The surface this antibody covers on its target, a phage portal protein, is made mostly of short strands and loops. One stretch alternates charged side chains with exposed backbone and a small hydrophobic spot, and a second patch is built around a phenylalanine and nearby prolines. Every structure and binding outcome here comes from computation, with nothing measured.

Target: MSAAACILYSDVPERLLISSIRHRDGVTEADLIAFDECPFSGEITETEHGMQIAFPWPRNRTMRHAIGDWLTHHGINFTVVM

Starting antibody: VH: QVQLVQSGAEVKKPGSSVKVSCKASGGTYSNYYISWVRQAPGQGLEWMGWIKRFSGTTNYAQKFQGRVIITADESSNTAYMELNSLKSEDTAVYYCAKLDNLDIRRRGGDGGAAFDIWGQGTMVTVSS VL: DIVLTQTPLSLPVSLGDQASISCRSSQSAVRKKGNTYLHWYLQKPGQSPKLLIYKVSNRASGVPDRFSGSGSGTDFTLKISRVEAEDLGVYFCSQLGDSGVITFGAGTKLELK

Modelled complex:
């Protein structure tokens, strides 16, 4: 079981989107997005409420803080989903 | 660039288990997979399974289902492959390899899902 | 289960020759979104395999342009326009299929006559 930090695509500041790189997971074929200085790519999904991005929420505290701090630094609200 | 370094050679008796480590260093921005591939002496390559970093999701080749356990310790950036109930035909070099789904060097690339970086290999010899 | 059949299993050459290696898949290598995850690796004697070509025709970083890949569906080819000594070794094709299962061909040994 893996946890994810989920955000709304619409909550991402435009400056981050401009410098982002879209790519695809070749194993699952999921759509991914990589942001400047973000420790992980996020997985993009379409929902009836708009696009969402899910980042890994690892058990390792250092890596968890790295993604949590990045989101907080950019003022992006997130929900941890198990 | 990611570099993979594996643990040293092992000599095992039939019926025992072996656990090989694969430490990754370097690289950023990648939710990549670590895969295990073995090669018996004079033979070809045989895929054993992969683990997706950080999620812990695994996929095992049917031949090894029930005998192989692939894990990762994210704090040490190390993946492990444990093969149980060893037999003489398990004598092989065991490689870990990065299954790179991302072409981070190019904007907007589709993932290649290829083994772009390989460890140096770990010889496991099973003999009585 | 997917089977990759490589031909020939042994390919004797002289330096400077053109070489061609075939990989034939028992099932289409094209996935739902149209990508073909068919790759080529070179394993030189005493070394780990190294990625040569990914997704049919894309050269990996540092791979000389004398290497080219082509094909579609179930039939794929690796070509070397002018064989050099550093090209000798065993060439493997691989396919990533549905559910993330990976298959290798048996290999083609490129060796001097």

Numbering runs sequentially along each chain, without an antibody numbering scheme. Binder residues carry the prefix VH or VL, and all others belong to the target. Each candidate is made from, and compared with, the best design so far, called the parent.

Q: VH Y33 hydrogen-bonds to D25 and packs against D25 and V27, while VH G109 grazes R22, H23 and R24. Could VH Y33->F + VH G109->L weaken the predicted interaction?

A: Yes, it likely weakens it greatly, and the parent stays. VH F33 keeps only the V27 contact, and VH L109 just brushes H23 and R24. Losing the hydroxyl that bonds to D25 is a plausible cause, though the pair is tested together.

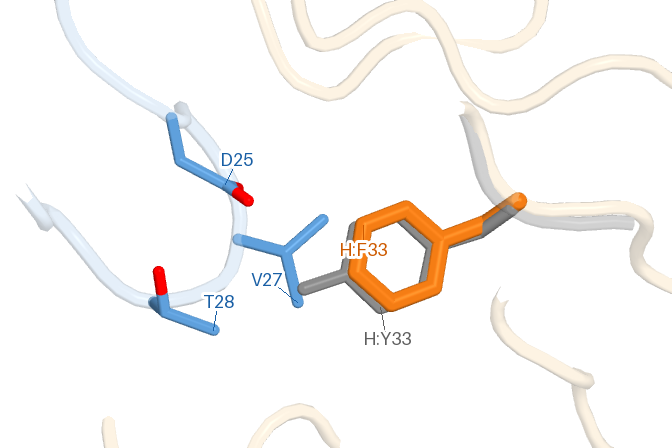
VH Y33->F near D25, V27 and T28, with the old side chain gray, the new one orange and target residues blue. Throughout, dashed lines are the polar contacts of just the one model drawn; only those that persist from model to model count as bonds in the text.

Q: VH S55 lightly touches S2, and VH L102 rests against H23. Does VH S55->N + VH L102->W help or hurt predicted binding?

A: Neither, so the parent stays. VH N55 still only grazes S2, VH W102 finds no steady partner, and VH G111 loses its backbone hydrogen bond with R24. These contacts seem dispensable here.

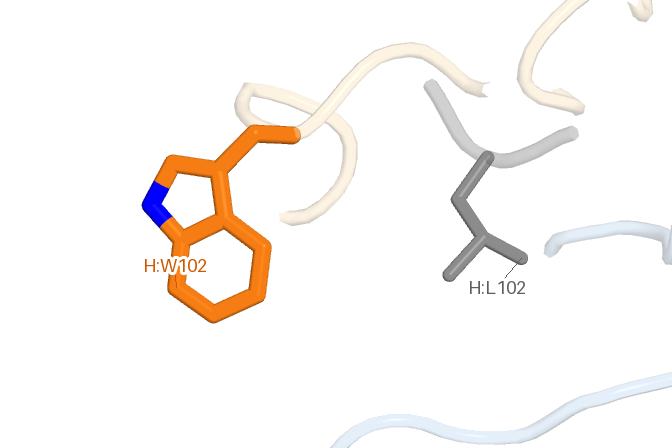
VH L102->W, with the old binder overlaid on the new pose and no target residue close enough to draw.

Q: VH T57 has no steady target contact, and VH G109 skims R22 to R24. What's the predicted binding verdict on VH T57->E + VH G109->R?

A: Indifferent: no real change, and no new parent. Neither new charge finds a partner, which may explain the flat result, although VH I104 now leans on I21.

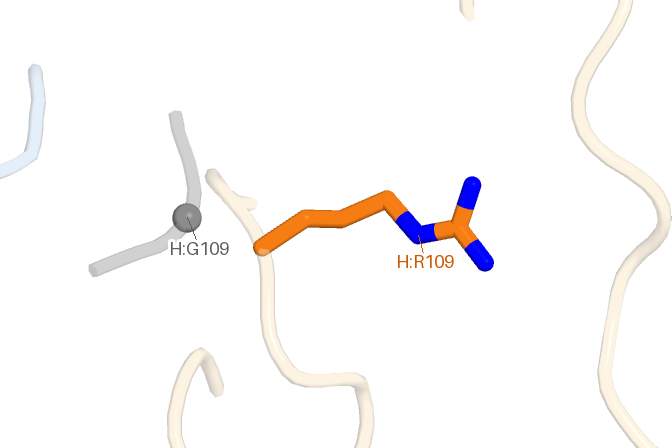
VH G109->R, with the old binder overlaid on the new pose and no target residue within drawing range.

Q: VH Y33 engages D25 and V27, and VH G109 lies loosely beside R22 to R24. How is predicted binding affected by VH Y33->S + VH G109->E?

A: Very negatively, and the parent is kept. The complex cannot be modelled with confidence, so the new contacts are unknown. Serine has a hydroxyl but probably lacks the reach and bulk to replace tyrosine, and the glutamate may also contribute.

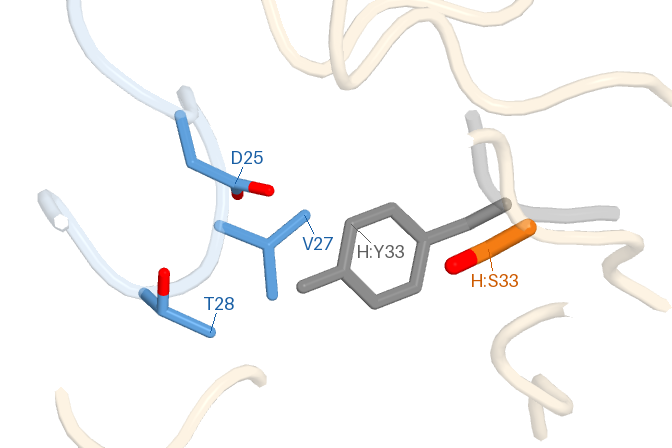
VH Y33->S, shown with target D25, V27 and T28.

Q: VH S30 has no stable contact, and VL N35 hydrogen-bonds to E29. After VH S30->N + VL N35->R, is the binder predicted to attach better?

A: Yes, it attaches better in the model and becomes the parent. VH N30 hydrogen-bonds to the P39 backbone through both its own backbone and its side chain, and it nestles against F40 and M63. VL R35 gives up the E29 bond and lies against R24, despite their like charges. The new grip around P39 is an appealing explanation, but either mutation could contribute.

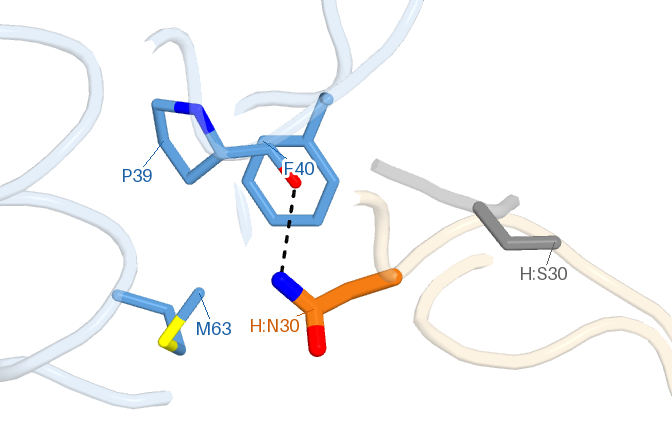
VH S30->N, shown with target P39, F40 and M63.

Q: VH N101 hydrogen-bonds to D25 in the starting design but has no steady contact in the current parent. Could VH N101->Q weaken the predicted interaction?

A: Unlikely; it should strengthen it, and this candidate becomes the parent. VH Q101 has no steady contact either. Elsewhere, VH L102 meets A34 and VL L96 meets G26, while VH D110 loses its salt bridge with R24. The effect may be indirect, as the contacts do not clearly explain it.

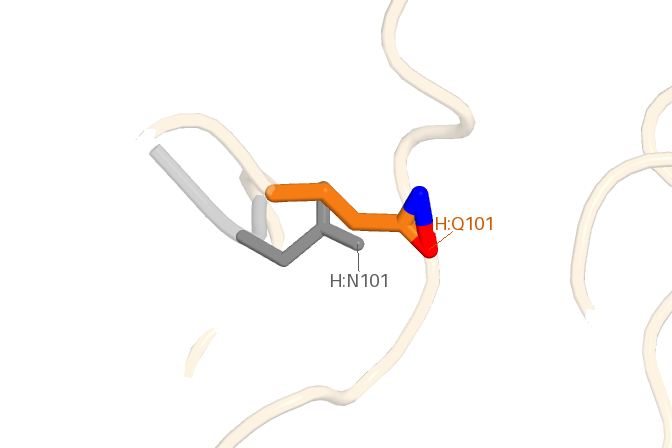
VH N101->Q, with no target residue near enough to draw.

Q: VL R35 sits against the similarly charged R24. Does VL R35->Q help or hurt modelled binding?

A: Neither, and the arginine stays. VL Q35 hardly reaches R24, so relief from repulsion may offset the lost packing. Arginine appears unnecessary here, which hints that VH N30 matters more to the earlier gain.

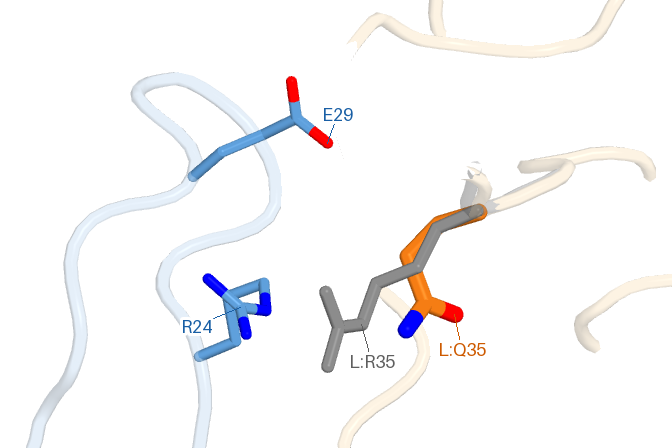
VL R35->Q, shown with target R24 and E29.

Q: VH G108 just brushes I21, and VH G109 brushes R22 and H23. What's the computed binding verdict on VH G108->E + VH G109->L?

A: Favorable: stronger predicted binding, and both mutations carry forward. VH L109 packs against I21 and H23, while VH E108 has no steady partner. VH Y29 moves from A34, F35 and C38 toward H23 and S41, and framework residue VH E74 bonds to the N60 backbone. Leucine may cover surface that glycine leaves bare, but the credit cannot be divided. Its presence here also points to VH F33 as the first candidate's problem.

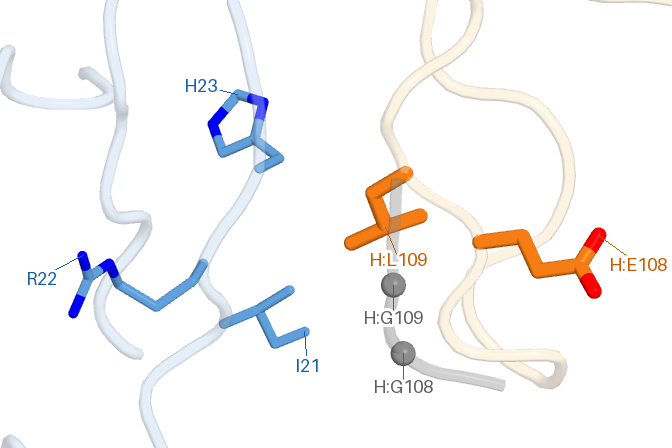
VH G108->E + VH G109->L near I21, R22 and H23, with the old binder overlaid on the new pose.

Q: VH L109 lies against I21 and H23. How is predicted binding affected by VH L109->I?

A: It isn't, really, so leucine remains. VH I109 packs against R22 and H23 and forms a backbone hydrogen bond with R24. This strand seems to accept either hydrophobic shape.

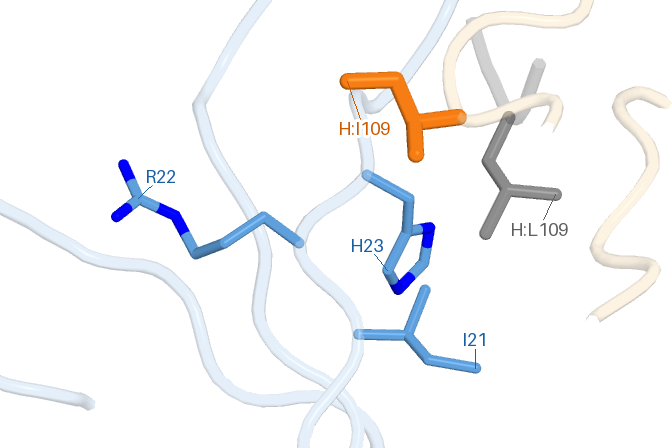
VH L109->I, shown with target I21, R22 and H23.

Q: VH N31 contacts F40 and P56 and hydrogen-bonds to the S41 backbone, while VL G100 grazes V27. After VH N31->L + VL G100->S, is the binder expected to attach better?

A: No, it is expected to attach far less well, and the parent stays. VL S100 gains packing and a hydrogen bond at V27, but VH L31 loses steady contact. The pose shifts, and VH N30 loses its backbone pairing with P39. Leucine cannot replace the amide's hydrogen bond, a likely cost, though the serine may share responsibility.

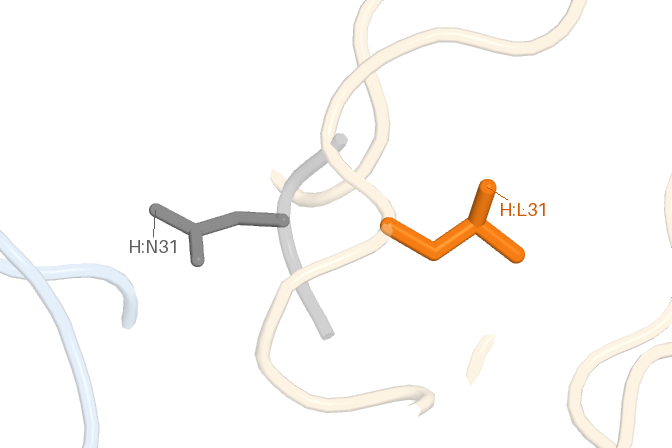
VH N31->L, with the old binder overlaid on the new pose and no target residue close enough to show.

Q: VH Y29 packs against H23, F40 and S41, and VH K52 forms a salt bridge with D25. Could VH Y29->L + VH K52->E weaken the modelled interaction?

A: Yes, it likely weakens it sharply, so neither is kept. VH L29 only skims P39, VH E52 has no steady partner, and contacts with F40 and P58 disappear elsewhere. Both removing a broad ring and placing an acid near D25 could be costly.

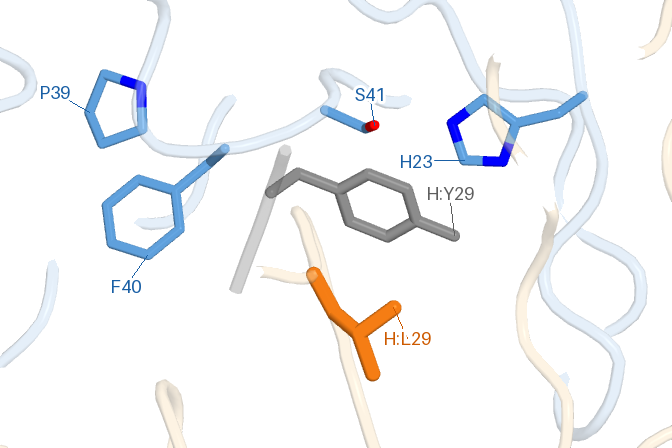
VH Y29->L, shown with target H23, P39, F40 and S41.

Q: VL R31 hydrogen-bonds to the G26 and V27 backbone and packs against E29, forming a salt bridge with it. Does VL R31->H help or hurt predicted binding?

A: It hurts badly, and the parent stays. VL H31 still touches and hydrogen-bonds to E29, but the salt bridge and backbone bonds are gone. Histidine is shorter and mostly neutral, so it probably cannot serve all three partners.

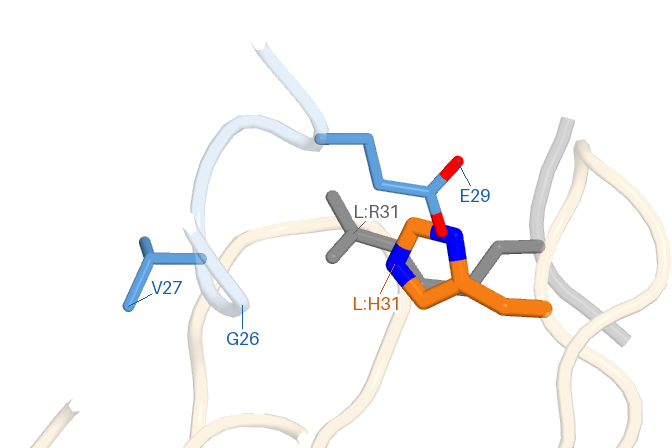
VL R31->H, shown with target G26, V27 and E29.

Q: The parent's VL R31 again ties together G26, V27 and E29. What's the predicted binding verdict on VL R31->L?

A: Unfavorable: much weaker predicted binding, so arginine remains. VL L31 makes no steady contact, and VL Y37 loses its packing against G26. Together with the histidine result, this suggests the site needs a long, positive hydrogen-bond donor.

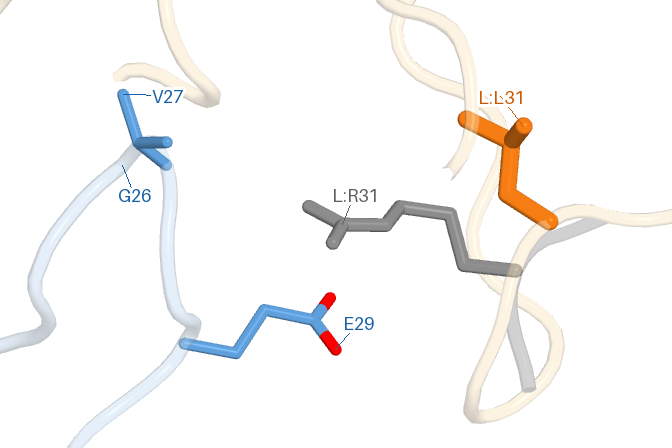
VL R31->L, shown with target G26, V27 and E29.

Q: VH N31 sits against F40 and P56 and bonds to the S41 backbone. How is computed binding affected by VH N31->K?

A: Very negatively, and the parent is retained. VH K31 packs against P39 and F40 but lacks the S41 bond, and neighboring VH N30 loses a P39 hydrogen bond and its F40 contact. Neither lysine nor leucine reproduces the S41 bond, so a compact amide seems to fit best.

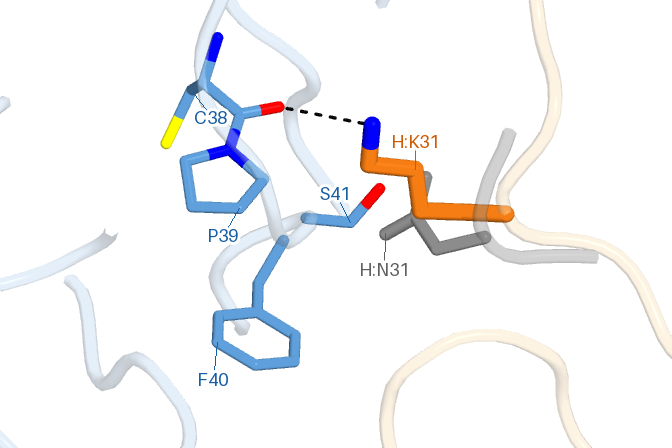
VH N31->K near C38, P39, F40 and S41, with the old binder overlaid on the new pose.

Q: VH Y33 bonds to D25 and covers both D25 and V27. After VH Y33->N, is the binder predicted to attach better?

A: No, it attaches far less well in the model, and the parent stays. VH N33 keeps a hydrogen bond to D25 but loses the packing, and VL R31 loses its bond to V27. Phenylalanine offers only packing and asparagine only the bond, so the site apparently wants both.

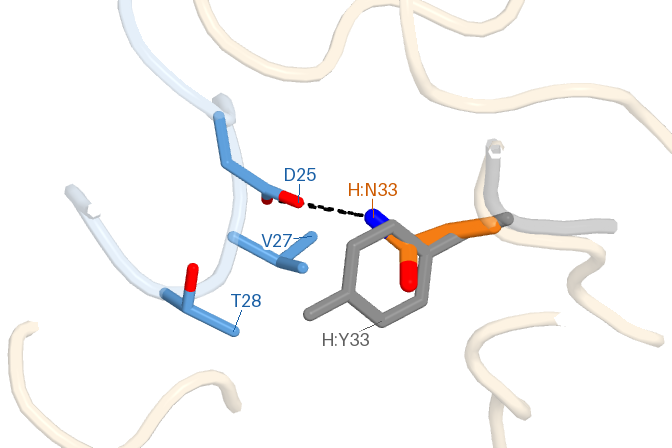
VH Y33->N, shown with target D25, V27 and T28.

The best design carries VH S30->N + VH N101->Q + VH G108->E + VH G109->L + VL N35->R. It is predicted to bind far better than the start, with a confidently modelled interface.

Final antibody: VH: QVQLVQSGAEVKKPGSSVKVSCKASGGTYNNYYISWVRQAPGQGLEWMGWIKRFSGTTNYAQKFQGRVIITADESSNTAYMELNSLKSEDTAVYYCAKLDQLDIRRRELDGGAAFDIWGQGTMVTVSS VL: DIVLTQTPLSLPVSLGDQASISCRSSQSAVRKKGRTYLHWYLQKPGQSPKLLIYKVSNRASGVPDRFSGSGSGTDFTLKISRVEAEDLGVYFCSQLGDSGVITFGAGTKLELK

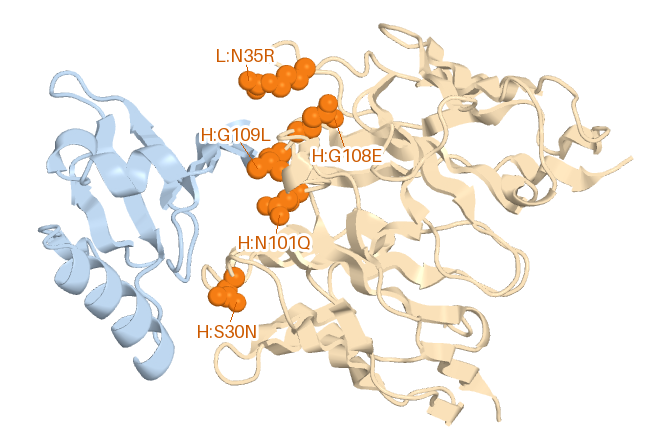
The whole final complex, with the target pale blue, the binder pale orange and side chains that differ from the start as orange spheres.

The predictions favor a binder that holds the D25 to E29 stretch with tyrosine at VH 33, for both its hydroxyl and its ring, and arginine at VL 31, for its charge and backbone bonds. Lysine at VH 52 complements D25, although it is never tested alone. Around P39, F40 and S41, they favor compact amides at VH 30 and VH 31 that bond to exposed backbone, flanked by the rings of VH Y29 and VH F54.

Along I21 to H23, leucine or isoleucine suits VH 109. Glutamine is preferred to asparagine at VH 101 for unclear reasons, while VH 55, VH 57, VH 102 and VL 35 tolerate the changes tried. The models argue against replacing a side chain that both packs and bonds at VH 31, VH 33 or VL 31 with one that does only part of the job, and probably against placing an acid beside D25 at VH 52.